Editing a nanobody against a prophage protein

The target is a prophage protein from Lactobacillaceae, or possibly one domain of it. Its sequence is: MIKIYRKTATIKAKQFDGSTEMIERYDMGFQLAPNGKGGAIIKTLEGDLLVHIGDWIATGVNGEHWAIADDVFKKAYAELPVISRMYADTIEEFKANHYRLSEMFDDWDWGYAEQELIARAWLDGYTVEEDK

The site includes a helix carrying T20, I23 and E24, a strand carrying F30, a loop from L32 to G38, and another loop bearing H52 and I53.

The binder is a nanobody that starts as: QVQLQESGGGLVQPGGSLRLSCAASGRTISNDWLSWFRQAPGKEREFVAVALPRSDLRFYADSVQGRFTVSRDDAKNTVYLQMNSLKPEDTAVYYCAIIVLNRGGEPEYYWGQGTQVTVSS

Computed backbone of the complex, before any changes:
Amino acid sequence: MIKIYRKTATIKAKQFDGSTEMIERYDMGFQLAPNGKGGAIIKTLEGDLLVHIGDWIATGVNGEHWAIADDVFKKAYAELPVISRMYADTIEEFKANHYRLSEMFDDWDWGYAEQELIARAWLDGYTVEEDK
Amino acid sequence: QVQLQESGGGLVQPGGSLRLSCAASGRTISNDWLSWFRQAPGKEREFVAVALPRSDLRFYADSVQGRFTVSRDDAKNTVYLQMNSLKPEDTAVYYCAIIVLNRGGEPEYYWGQGTQVTVSS
Repeated sequence: MIKIYRKTATIKAKQFDGSTEMIERYDMGFQLAPNGKGGAIIKTLEGDLLVHIGDWIATGVNGEHWAIADDVFKKAYAELPVISRMYADTIEEFKANHYRLSEMFDDWDWGYAEQELIARAWLDGYTVEEDK
Repeated sequence: QVQLQESGGGLVQPGGSLRLSCAASGRTISNDWLSWFRQAPGKEREFVAVALPRSDLRFYADSVQGRFTVSRDDAKNTVYLQMNSLKPEDTAVYYCAIIVLNRGGEPEYYWGQGTQVTVSS
């Protein structure tokens, strides 16, 4: 029987803008063809990877890099929810005490967008916004 | 209208040095990738060097690494190529190029007319 699966692993990615900062960040090389094609490259064990402006540079767990075209990236990936420390602490308290997810929503005056964000954070994981 | 004018080419003996200049007009180049290419007779134009904006970051073709130095003077709207330890294989027409980065698109290239460098005994 064929079953449908969703990947659960996350990746870190940044869209390449051609800036010197990104070239330095990813220790990129440079190749230009005489016809105006080419640009910055990432050296890998399997060869040089050409990165175009607008591609996403993904970073793996071992620090390896690869490029993903923008249209492919936008179909395959979404940013993790970014939530406050208060919401993160609440989620972790409810998980640790095995409280019902529905009870978490009853405790707060949630708007529709907040409910969806927190539900995704509970199920999929999250990052915590910086304290400012 | 963007215009690029190379200068400094000429005839030089092997082991000699030349300094090429490329003055740009019609555009302020301070945010652009500034590069040099060359084309020998019967060959395709090939990359030589590039100077990235707002940094000391430079890249070179393997064949010129350690012998050539690209630099930029953004106040004078000019890019330079210092060529040392010249070899007969360096004989070519040298072109400067401004490479203009576009969001979500291919870079746009503006070329100079070229300057001849001949390395011969």

Its W33, V50, L52, L57 and F59 gather around target I23 and F30, while its framework F37 and F47 meet target L32. Numbering is sequential along each chain and follows no antibody scheme. Each round edits the best binder so far, called the reference. All structures and binding effects are computed, not measured, and may be mistaken.

The first round combines I to Y at position 99 with R to L at position 103, and the predicted outcome is a loss of affinity. In the reference, these CDR3 residues contribute little contact: I99 has no steady partner, and R103 grazes target I53. The variant cannot be placed confidently, so contacts do not explain the loss.

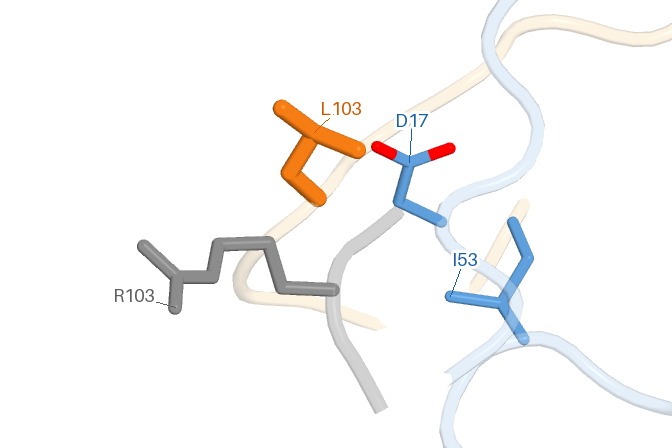
R to L at position 103 near target D17 and I53, with the old side chain gray, the new one orange and target residues blue. Here and below, any dashes link polar atoms that lie close in one sampled model; the description keeps to bonds found in a majority of the models.

With V to F at position 50 and Y to S at position 109, the modelled association deteriorates sharply. Binder V50, in CDR2, rests on target F30, and binder Y109 brushes target K37. No reliable pose emerges. A phenyl ring may be too large for the space valine fills, although either edit could be responsible.

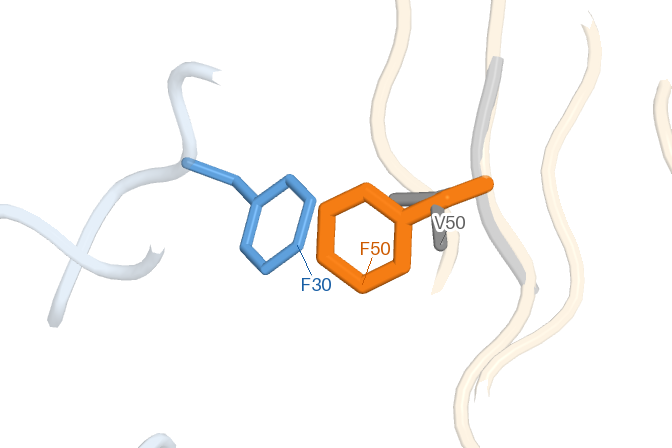
V to F at position 50, laid onto the reference pose beside target F30.

The variant with S to N at position 55, L to I at 57, L to F at 101 and G to T at 104 is expected to bind far more weakly. Binder L57 lay against target I23 and binder L101 against target G18 and I53, while the other two positions made only glancing contact. Reshaping the leucines may spoil their fit, but the new pose is too uncertain to tell.

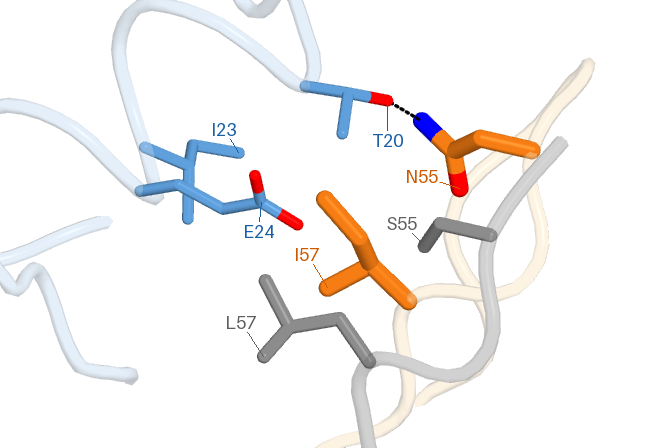
L to I at position 57 and S to N at 55, with target T20, I23 and E24.

Next, N to K at position 102 and E to D at 106 are predicted to be roughly neutral. The lysine stays peripheral, while the shorter acid trades a slight touch on target H52 for packing against target K37. Binder R103 and P107 gain contacts, but binder L101 leaves target G18. The reference is unchanged.

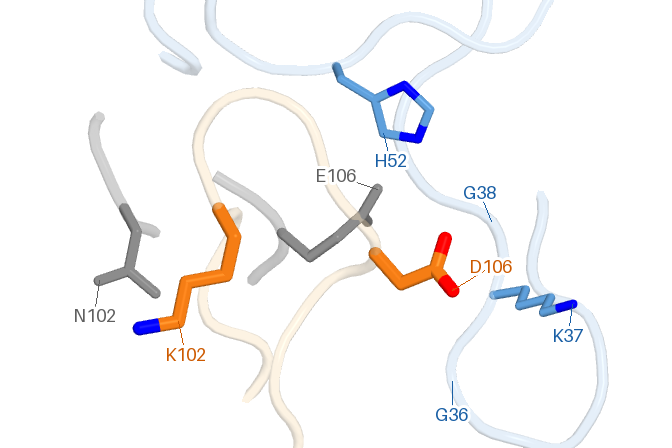
E to D at position 106 and N to K at 102, with target G36, K37, G38 and H52.

For W to F at position 33 with L to R at 52, the prediction is little change in affinity. The pose, however, differs. The smaller CDR1 ring keeps target F30 but loses I23. The arginine also leaves target I23, forming salt bridges with E24 and D27 and a hydrogen bond to the M28 backbone. Polar contacts perhaps compensate for lost hydrophobic packing, and neither edit is retained.

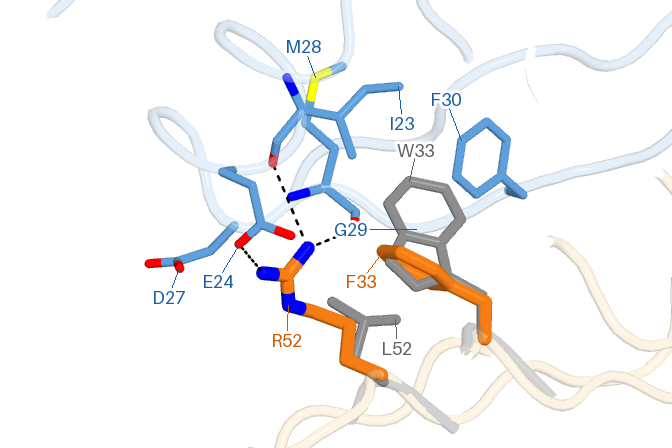
W to F at position 33 and L to R at 52, with the old binder laid onto the new pose near target I23, E24, D27 and F30.

With F to W at position 59, L to G at 101, N to M at 102 and G to R at 104, the computed association weakens. Binder F59 covered target I23, G29 and F30. A larger ring could crowd that patch, and glycine removes the side chain that met target I53, but no dependable pose is available to test either idea.

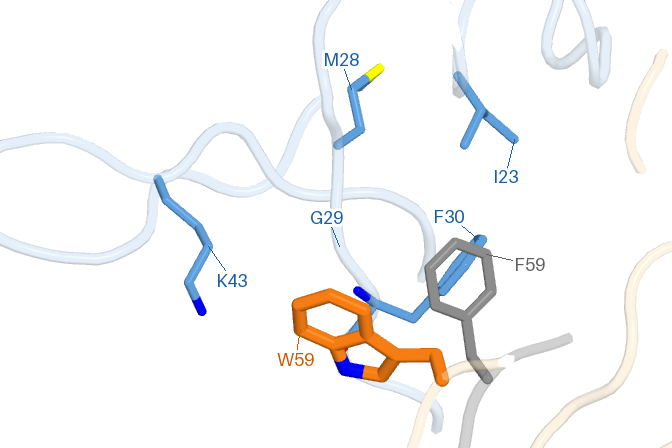
F to W at position 59 among target I23, M28, G29, F30 and K43.

A variant carrying P to L at position 53 and Y to N at 109 is expected to bind much less well. The backbone of binder P53 had hydrogen-bonded to target T20. Proline may hold CDR2 in a suitable shape, though the variant's placement is uncertain and the lost tyrosine may also matter.

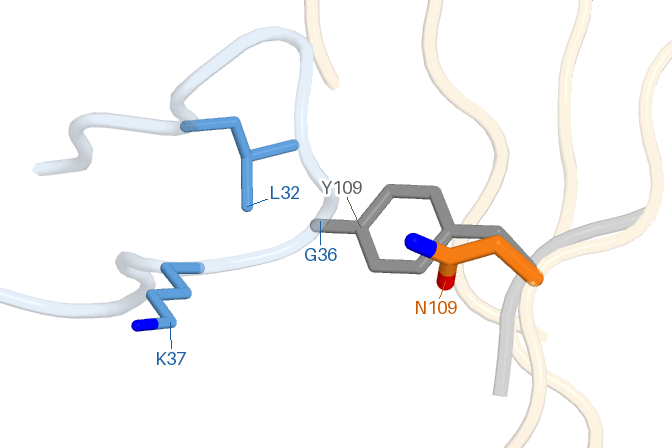
Y to N at position 109, laid onto the reference pose near target L32, G36 and K37.

Together, V to F at position 50, L to T at 57, F to V at 59 and I to W at 99 make a far worse binder in the prediction. No convincing complex forms. Three of the edits resize side chains that met target I23 or F30, suggesting that this patch needs a close fit.

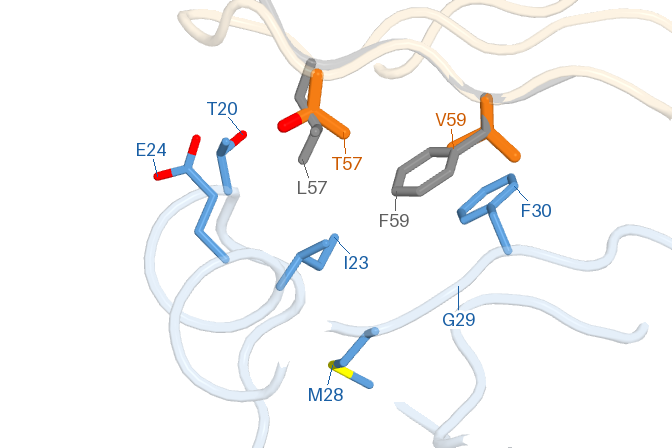
F to V at position 59 and L to T at 57, laid onto the reference pose near target I23, G29 and F30.

For F to D at position 59 with I to E at 99, the predicted outcome is a large loss of affinity. The binding geometry is unresolved. Aspartate would put a charge where the ring covered target I23 and F30, and burying it there is probably costly.

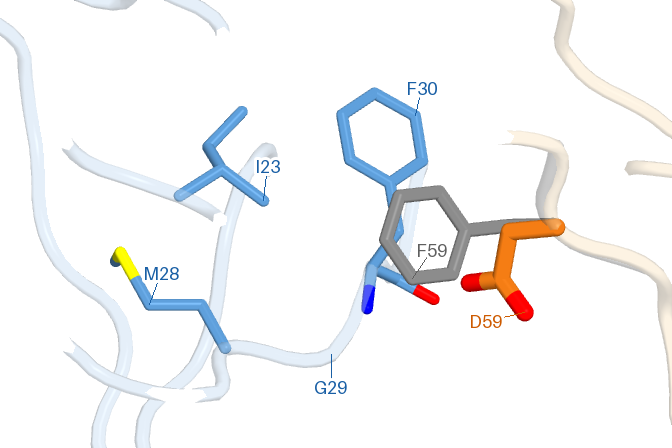
F to D at position 59, laid onto the reference pose near target I23, M28, G29 and F30.

With V to E at position 50 and E to G at 106, the modelled association deteriorates severely. There is no trustworthy pose, but target F30 offers glutamate no charged partner. Both replacements of binder V50 are larger than valine, so size may matter as well as charge, though neither is tested alone.

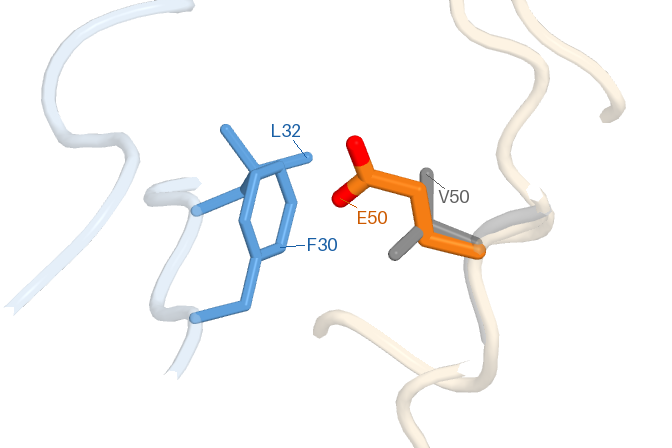
V to E at position 50, laid onto the reference pose beside target F30 and L32.

The variant with P to W at position 53, I to F at 99, G to S at 105 and Y to F at 109 is expected to bind more weakly. Of the old residues, only the proline held the target steadily, through T20. Its replacement is again a suspect, but without a credible pose the cause stays open.

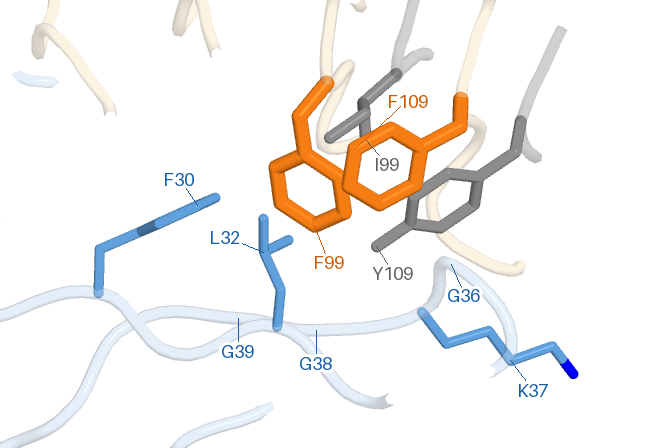
I to F at position 99 and Y to F at 109, with target F30, L32 and G36 to G39.

The combination of R to N at position 54, N to K at 102, E to D at 106 and P to L at 107 is predicted to make a far better binder. It becomes the reference. Binder L107 packs against target G36, G38 and G39 and forms a backbone hydrogen bond with G36, where proline had no steady contact. Binder D106 makes a salt bridge with target K37, and binder Y109 now bonds to the target A33 backbone. Binder N54 has no steady partner.

The edits at 102 and 106 were neutral earlier, which points toward the other two or their interplay. Leucine is a plausible contributor, since it has the backbone NH that proline lacks and can lie close against glycines.

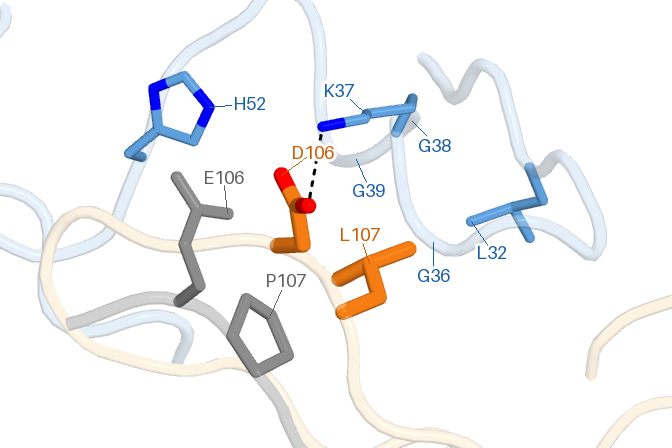
P to L at position 107 and E to D at 106, with target L32, G36 to G39 and H52.

For L to F at position 107 with Y to H at 109, the prediction is a steep fall in affinity. Phenylalanine still covers target G38 and G39 but loses both packing and hydrogen bonding with G36. Histidine loses the bond to target A33, perhaps for lack of reach. A salt bridge from binder R103 to target D70 also disappears.

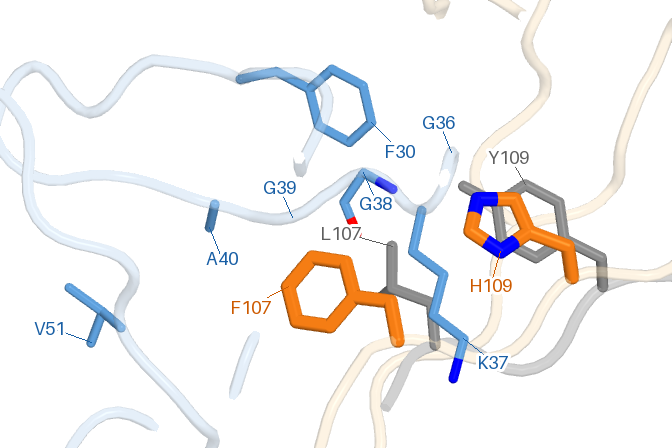
L to F at position 107 and Y to H at 109, with target F30, G36 to A40 and V51.

With L to V at position 101 and K to P at 102, the computed association holds about level. Valine adds target G18 to the existing I53 contact, and proline stays peripheral. Binder R103 loses target I53 and D70, possibly offsetting that addition. The reference stands.

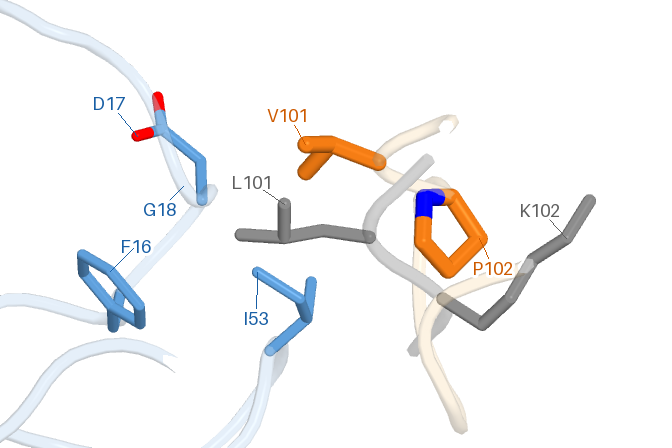
L to V at position 101 and K to P at 102, with target F16, D17, G18 and I53.

The variant with L to V at position 101 and G to D at 105 is expected to bind more strongly. It replaces the reference. Valine exchanges target I53 for G18. Aspartate packs on target H52, which glycine only skimmed, and hydrogen-bonds to it through the backbone, while binder R103 adds packing on target G54 and D70. The valine also appeared in the preceding neutral round, so aspartate is the likelier cause, unless proline masked a benefit there.

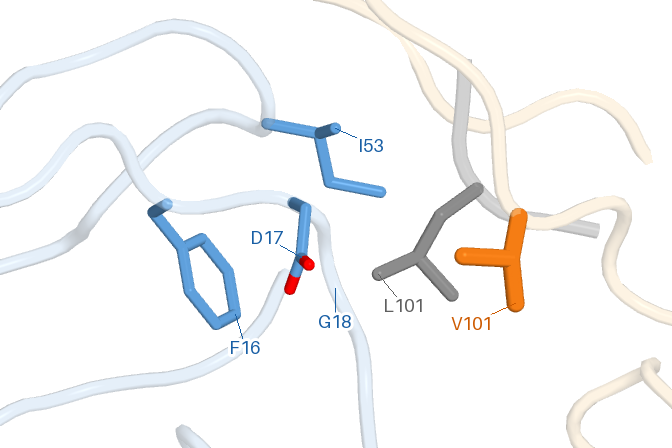
L to V at position 101, with target F16, D17, G18 and I53.

This design is the best overall, carrying N54, V101, K102, D105, D106 and L107. Its predicted binding far exceeds that of the start, with moderate confidence in the interface. Its sequence is: QVQLQESGGGLVQPGGSLRLSCAASGRTISNDWLSWFRQAPGKEREFVAVALPNSDLRFYADSVQGRFTVSRDDAKNTVYLQMNSLKPEDTAVYYCAIIVVKRGDDLEYYWGQGTQVTVSS

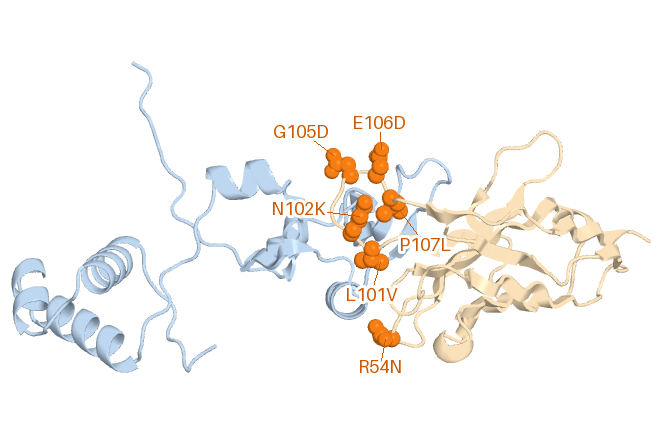
The final complex, with the target pale blue, the binder pale orange and side chains that differ from the start as orange spheres.

The predictions favor a hydrophobic cover for target I23, F30 and L32, built from aromatic binder residues at 33, 37, 47 and 59, a compact V50 and L52, with P53 beside target T20. In CDR3 they favor L107 and Y109 against the target's glycine-rich loop, D106 opposite target K37, D105 against target H52, and R103 paired with target D70. Position 102 appears tolerant. Although the edits were always tested in combination, the predictions discourage acids or larger side chains at 50 and 59, replacing P53 or Y109, and a phenyl ring at 107.